Student: An exposed phenylalanine sits on a loop of this target, near a pair of histidines. The protein is PTS glucose transporter subunit IIA from Holdemanella, possibly just one domain of it.

Target: MFKFLKNKENNHEVVAIVSGKMCNISQVEDPMFSSKMMGDGLAIISDKDEVVVCSPCSGDLKVLFPTGHAFGVKMKNGVEILVHIGVDTVESNGDGFQVLNVKQGDYIRAGQPVIKVNLKQLREKYDMPIMMIFTNTNGFDISLPQDRVVEKNEVLIDLNA

Starting minibinder: DLREKMRRLIDKVDDEAGDDVEELRNESMRLVRRLLDQAREILEDADDDDDDDDDDDEEFVLKVAYIDMKELVRVFKKKLAEKRRERRRR

In silico complex, binder last:
Amino acid sequence: MFKFLKNKENNHEVVAIVSGKMCNISQVEDPMFSSKMMGDGLAIISDKDEVVVCSPCSGDLKVLFPTGHAFGVKMKNGVEILVHIGVDTVESNGDGFQVLNVKQGDYIRAGQPVIKVNLKQLREKYDMPIMMIFTNTNGFDISLPQDRVVEKNEVLIDLNA
Amino acid sequence: DLREKMRRLIDKVDDEAGDDVEELRNESMRLVRRLLDQAREILEDADDDDDDDDDDDEEFVLKVAYIDMKELVRVFKKKLAEKRRERRRR
């Protein structure tokens, strides 16, 4: 019996994209994010010098800017999640970000590595909340968790619950 | 709608710069154009995949680009104010 391993597609779980202190997007010191004009969400603050930001969910990588400061994933159930790394970081023009082994349009899995981020360098110039924003909830009632410390790949939200 | 909002942001950079900070304006507009080119390439790749949900994908890409465009405009305004303070010393 060597077929225990499940090749299960995770279509309903949203995971922490990095380890750190998690809070609601409303606490980000930038009205473009804290006003929730692009959606409700959460931010994670890491105290590490370098992190690997992972996919929040399994789905299609619909948006991947080559600069690496933002990417977006669409789940099979239609939920869309934007990951935006830092505030004003589009200005870095890719400096401090490294796109890993993923390409625009790929199917990716929750927890899969996407961007390597030099937080030590970027914090010298930018506020660096690592944000997860629900840009399309597709009719799901999404309850965001309370502020707490999270570990990368920890399940934060189960859309089937 | 998002395309129109982005056009208005681009026009704001041109209007606020004036002639006396041409180099800052040109640098800022270069970043804006790169952002728009990246967004357009993403949208063109999506069309080639025969995906039936193209309107939703377009909106997703444009939302991300719009956030970044607003960030670029804000950074431009901050740098403009800094340059104007420095010029008073001359």

Tutor: That is the target's Phe65, and the binder's second and third helices lie across the site. All structures and binding effects here are computed from a model of the interface, not measured.

Student: How should Lys63Ala + Arg74Lys rank against the starting design?

Tutor: Below it, by prediction. The binder's Lys63 lies against the target's Met38 and hydrogen-bonds to the backbone of its Thr135; alanine loses the bond and only grazes Met38. The new lysine keeps Arg74's salt bridges to the target's Asp30 and Asp88, so position 63 is the likelier cause. The start remains the running best.

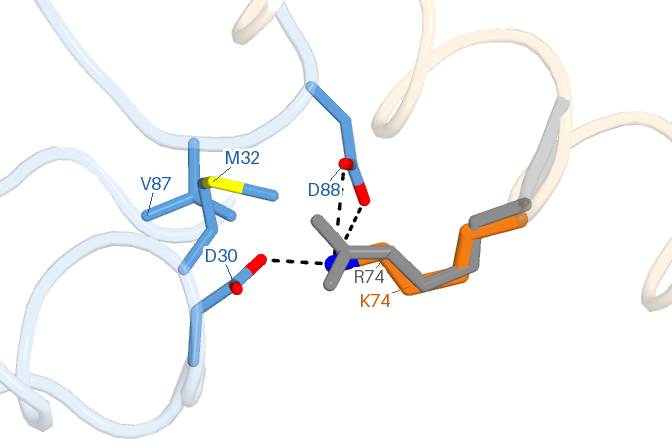
Arg74Lys near the target's Asp30 and Asp88, with the old side chain gray, the new one orange and target residues blue. Each close-up shows one of several predicted models, with close polar atoms joined by dashes; the text follows the consensus of the predictions, so the two can differ.

Student: Should I prioritize Lys63Val + Val64Leu + Ile67Tyr?

Tutor: No, predicted binding falls steeply, and no reliable bound arrangement emerges. The binder's Val64 normally rests on the target's Val63, Phe65 and Leu82, and its Ile67 on the target's Phe33 and Met38. Larger side chains may crowd these hydrophobic patches, but Lys63's hydrogen bond is also at stake.

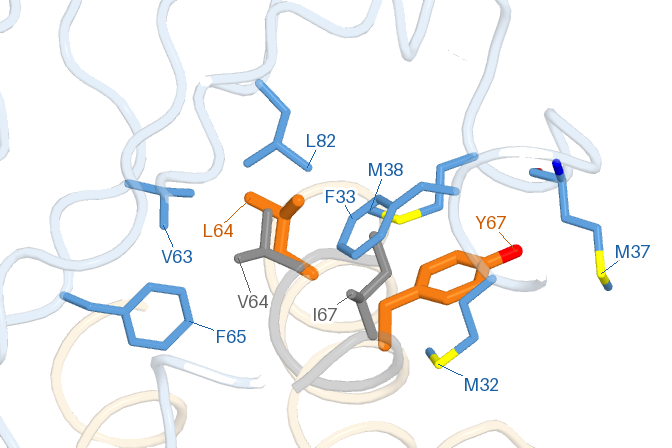
Val64Leu and Ile67Tyr with the target's Phe33, Met38, Val63, Phe65 and Leu82.

Student: Does Ile42Met + Lys78Arg help, hurt or make no difference?

Tutor: It helps in the model and becomes the running best. On the second helix, Ile42 touches the target's Phe65 and Gln104; the longer, flexible methionine also reaches its Val63 and Leu64, with a backbone hydrogen bond to Gln104. On the third helix, Arg78 forms a salt bridge to the target's Asp88, where lysine has no steady partner. Either mutation could contribute.

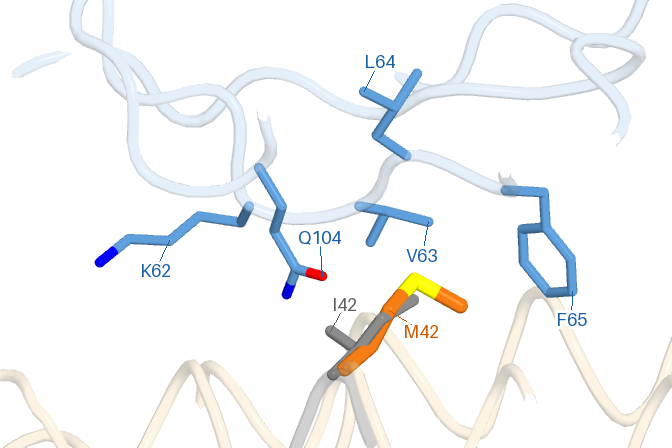
Ile42Met beside the target's Val63, Leu64, Phe65 and Gln104.

Student: Would Asp53Glu + Val61Gln + Val64Leu lose grip on the target?

Tutor: Yes, its predicted grip loosens greatly. The binder's loop residue 53 loses a salt bridge to the target's Lys74. Gln61 gains contact with the target's Val63, but the binder's Leu64 and Met42 both lose the target's Phe65. Leucine may be too bulky to let the helices settle there.

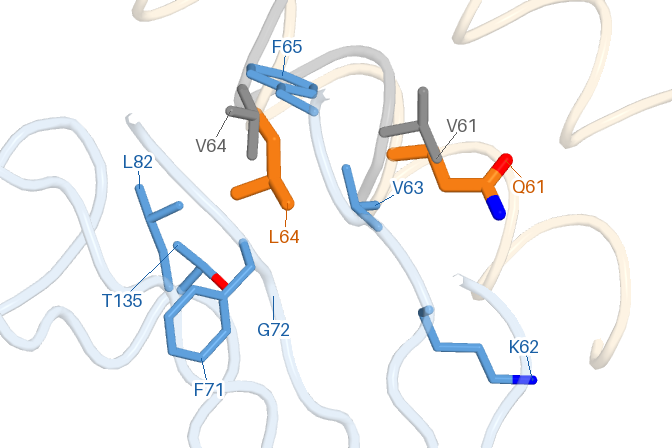
Val64Leu and Val61Gln near the target's Val63, Phe65 and Leu82.

Student: What is the binding consequence of Leu31Ile + Asp57Ile + Val64Ile?

Tutor: Much reduced binding is predicted. Replacing the binder's Asp57 removes salt bridges to the target's Lys62 and Lys74, and position 31 largely withdraws from the target's Glu91 and Asn93. Ile64 keeps valine's partners and adds the target's Ala70, yet the binder's Leu35 and Gln38 lose Phe65, perhaps displaced by the extra bulk.

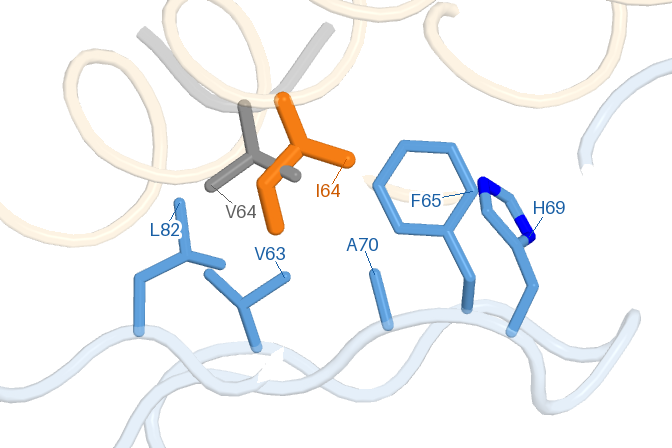
Val64Ile among the target's Val63, Phe65, Ala70 and Leu82.

Student: Could Leu35Met + Phe60Ser + Ala65Tyr cost the binder some grip?

Tutor: Yes, a great deal in the prediction. The binder's Phe60 covers a strand surface formed by the target's Lys62, Val63, Gly72, Glu80 and Thr135. Serine offers only a hydrogen bond to Glu80. The new Met35 and Tyr65 both touch the target's Phe65, but that apparently cannot make up for the missing ring.

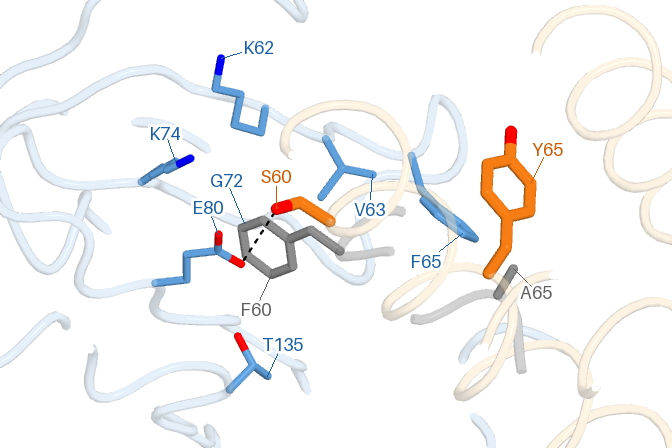
Phe60Ser and Ala65Tyr with the target's Lys62, Val63, Phe65 and Glu80.

Student: Where does Asp53Gln + Phe60Ala + Arg74Thr rank against the running best?

Tutor: Far below, and the model cannot place it with confidence. The binder gives up its ring at 60 along with the charges that pair with the target's Lys74, Asp30 and Asp88. Any of those losses could matter.

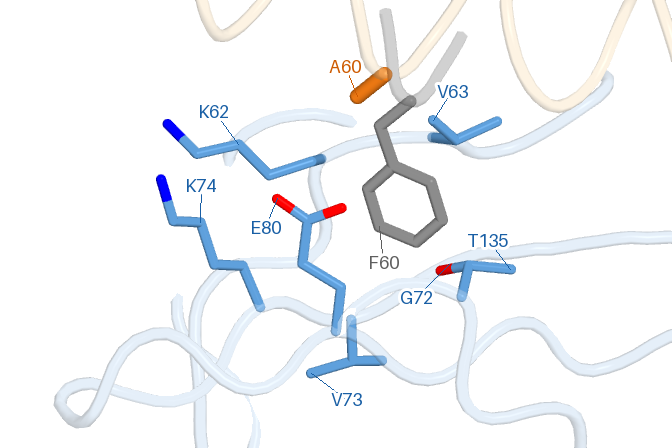
Phe60Ala against the target's Lys62, Val63, Gly72 and Glu80.

Student: Is Glu71Asp + Arg74Lys + Lys79Arg worth prioritizing?

Tutor: No, computed binding drops sharply, although every charge is preserved. The binder's positions 74 and 79 keep their salt bridges, the latter to the target's Glu91. Glu71, however, reaches the target's Met32 and Phe33 and hydrogen-bonds to its Asp88 backbone. The shorter aspartate loses these while staying near the negative Asp30 and Asp88, which plausibly explains the drop.

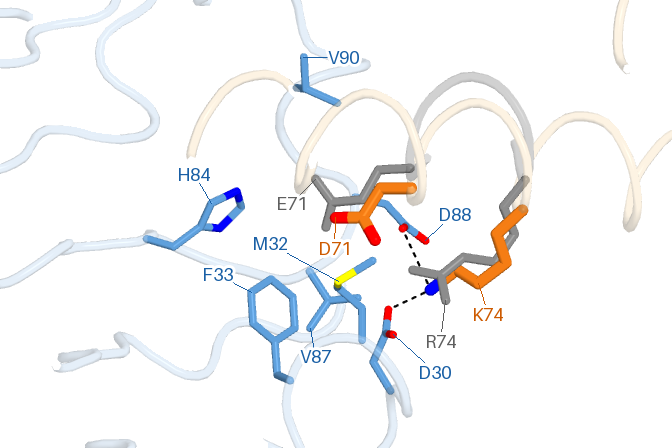
Glu71Asp and Arg74Lys near the target's Asp30, Met32, Phe33 and Asp88.

Student: How do you rate Lys63Glu + Asp68His?

Tutor: It is predicted to hurt badly. The binder's Glu63 loses lysine's contacts with the target's Met38 and Thr135. His68 retains aspartate's hydrogen bonds to the target's His69 and His84 and adds contact with Phe65, but the binder's Ile67 slips off the target's Phe33. The reversed charge or the larger ring could be responsible.

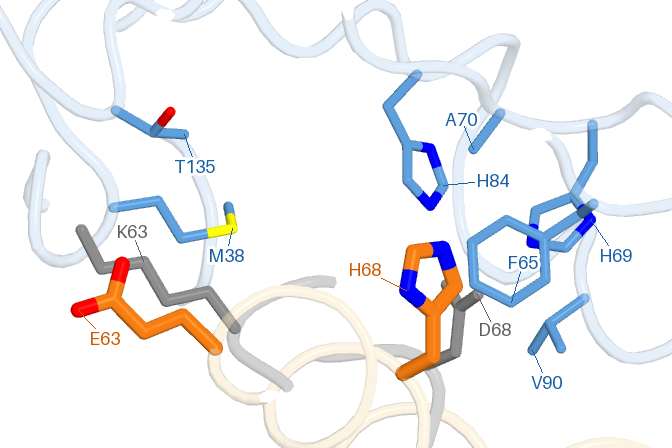
Asp68His and Lys63Glu with the target's Met38, His69, His84 and Thr135.

Student: If Arg34Glu + Phe60Tyr were made, would its grip loosen?

Tutor: Yes, considerably, the model says. The binder's Glu34 still hydrogen-bonds to the target's Asn93, though it loses arginine's packing there. Tyr60 keeps most of phenylalanine's partners and bonds to the target's Ile81 backbone, but the binder's positions 60 and 63 both lose the target's Thr135. Fitting the hydroxyl may shift the helix.

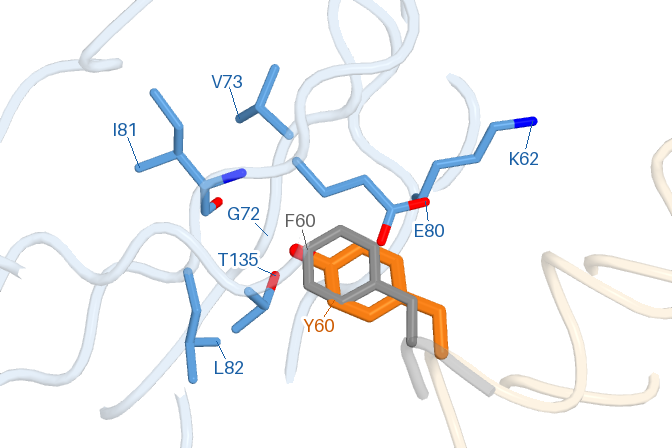
Phe60Tyr beside the target's Lys62, Glu80, Ile81 and Thr135.

Student: Can you summarise what Leu35Val + Asp45Asn + Asp68Ser does to binding?

Tutor: Predicted binding is enhanced, and all three mutations join the running best. The binder's Asn45 hydrogen-bonds to the target's Gln104, which aspartate only brushes, and Val35 still touches the target's Phe65. Ser68 keeps the target's His69 and Val90 but releases His84, which the binder's Glu71 now bonds to. Removing a charge from this enclosed spot may help, though no mutant isolates that.

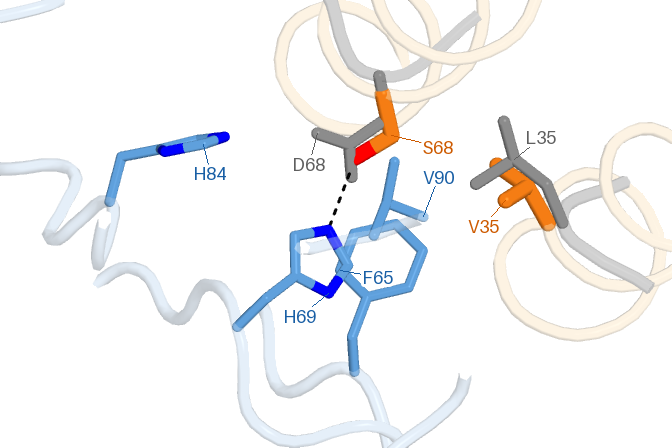
Asp68Ser and Leu35Val near the target's Phe65, His69, His84 and Val90.

Student: Might Phe60Lys + Val61Phe cost some grip?

Tutor: Yes, the predicted loss is large, with no dependable docking. A lysine at the binder's position 60 would face the target's positive Lys62 and nonpolar Val63. Position 61 only skims those residues, so a ring there is probably poorly placed to substitute.

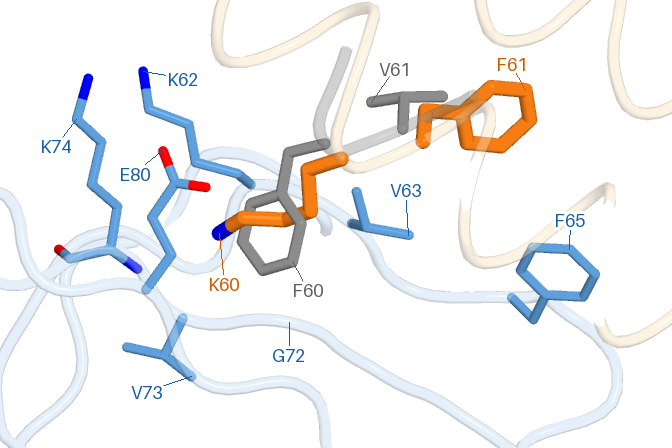
Phe60Lys and Val61Phe with the target's Lys62, Val63 and Gly72.

Student: How does Phe60Tyr + Ile67Lys rank?

Tutor: Far below the running best in the prediction, with its position on the target unresolved. The binder's Ile67 sits among the target's Met32, Phe33 and Met38, unpromising company for a charge. Tyrosine at 60 again accompanies a loss, and may share the blame.

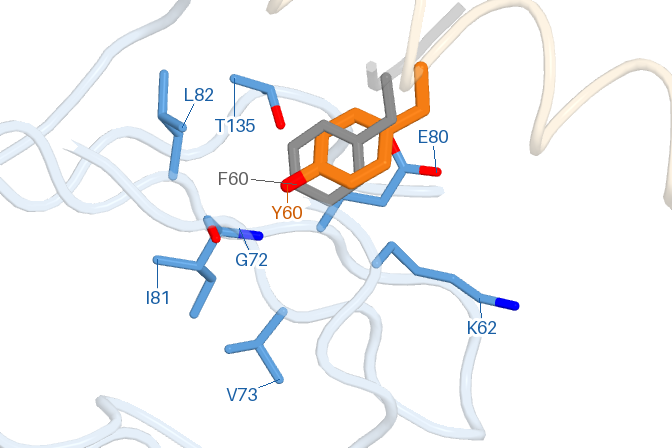
Phe60Tyr near the target's Lys62, Gly72, Glu80 and Ile81.

Student: Should Ala65Val + Leu72Tyr + Val75Ala be a priority?

Tutor: No, modelled binding falls a long way. The binder's Val65, like alanine, hardly reaches the target. Tyr72 keeps the target's Val90 but loses leucine's contact with Glu91, and Ala75 loses valine's contact with the target's Asp88. Medium aliphatic side chains seem to fit this ridge better.

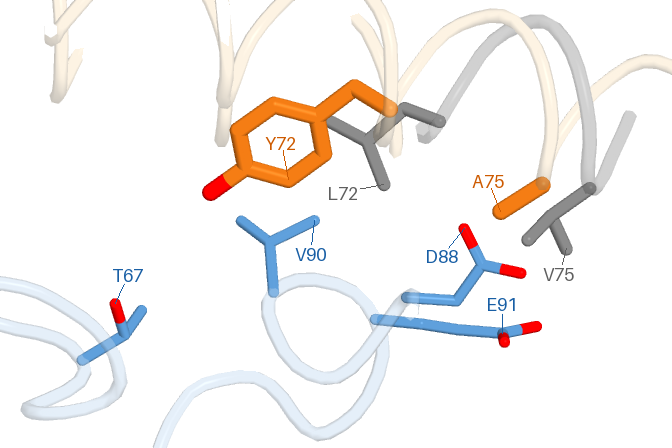
Leu72Tyr and Val75Ala beside the target's Asp88, Val90 and Glu91.

Student: Arg30His + Ser68Thr + Glu71Asp: helpful, harmful or neutral?

Tutor: Very harmful, as computed. The binder's position 30 has little contact to lose, and Thr68 keeps serine's partners while adding the target's Phe65. Asp71 still bonds to the target's His84, but loses Met32 and the Asp88 backbone and lies near the negative Asp30. The shortened side chain is again a suspect.

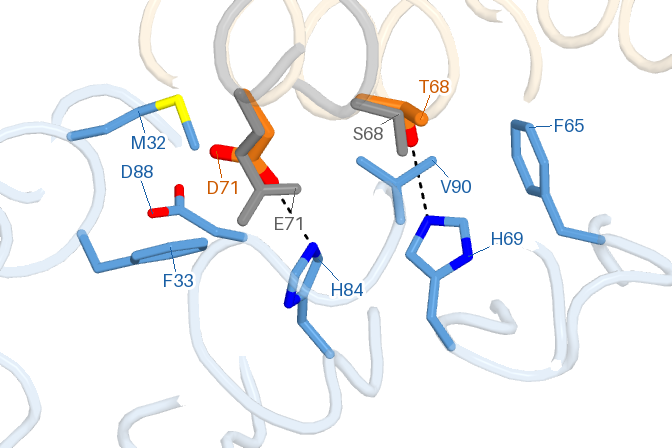
Glu71Asp and Ser68Thr with the target's Met32, His69, His84 and Asp88.

Student: Would Asp56Gly + Val64Ala + Met69Val lose grip?

Tutor: No, its predicted grip tightens, making it the running best. The binder's Ala64 keeps valine's contacts with the target's Val63, Phe65 and Leu82, while positions 56 and 69 scarcely engage the target. The binder's Phe60 now reaches the target's Ile81 and Leu82, and its Tyr66 reaches the target's Met38. A smaller residue at 64 may let the helix sit closer, consistent with the leucine and isoleucine mutants, though its effect is not isolated.

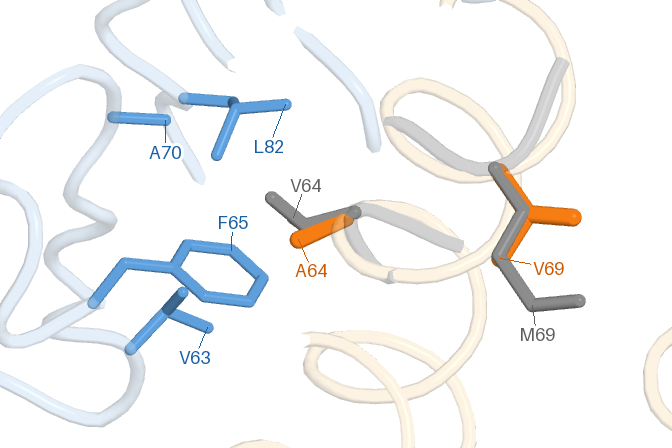
Val64Ala among the target's Val63, Phe65 and Leu82.

Student: Which design comes out best overall?

Tutor: This one, predicted to bind far better than the start, with a confidently modelled interface. It carries Leu35Val + Ile42Met + Asp45Asn + Asp56Gly + Val64Ala + Asp68Ser + Met69Val + Lys78Arg.

Final sequence: DLREKMRRLIDKVDDEAGDDVEELRNESMRLVRRVLDQAREMLENADDDDDDDDDGDEEFVLKAAYISVKELVRVFKRKLAEKRRERRRR

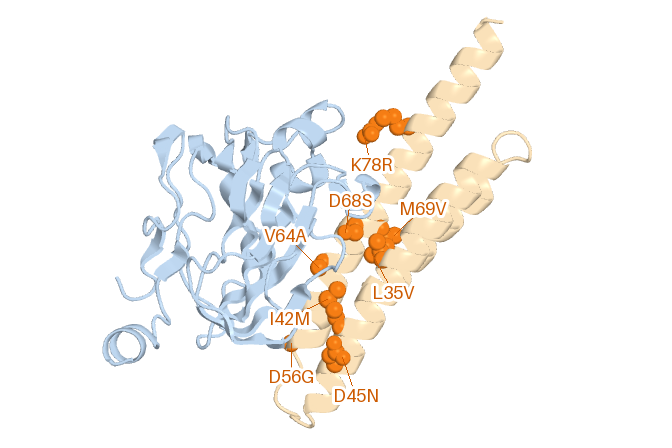
The final complex, with the target pale blue, the binder pale orange and side chains that differ from the start as orange spheres.

Student: So what does this target want from a binder?

Tutor: Mutations come in groups, so each preference is an inference. Along the binder's third helix, the predictions favor phenylalanine at 60 on the target's strands, small alanine at 64 beside the target's Phe65, and hydrophobic isoleucine at 67 against its Met32, Phe33 and Met38. They favor serine at 68 and a long glutamate at 71 for the target's histidines, with leucine at 72 and valine at 75 along its Asp88 to Glu91 ridge. On the second helix, Met42 and Asn45 engage the target's Gln104.

Around that core, they favor the binder's Asp57 facing the target's lysines, its Lys63 bonding to the target's Thr135 backbone, and positive residues at 74, 78 and 79 facing the target's Asp30, Asp88 and Glu91. They argue against replacing Phe60, even with tyrosine, adding bulk at 64, putting tyrosine or lysine at 67, removing Lys63 or shortening Glu71.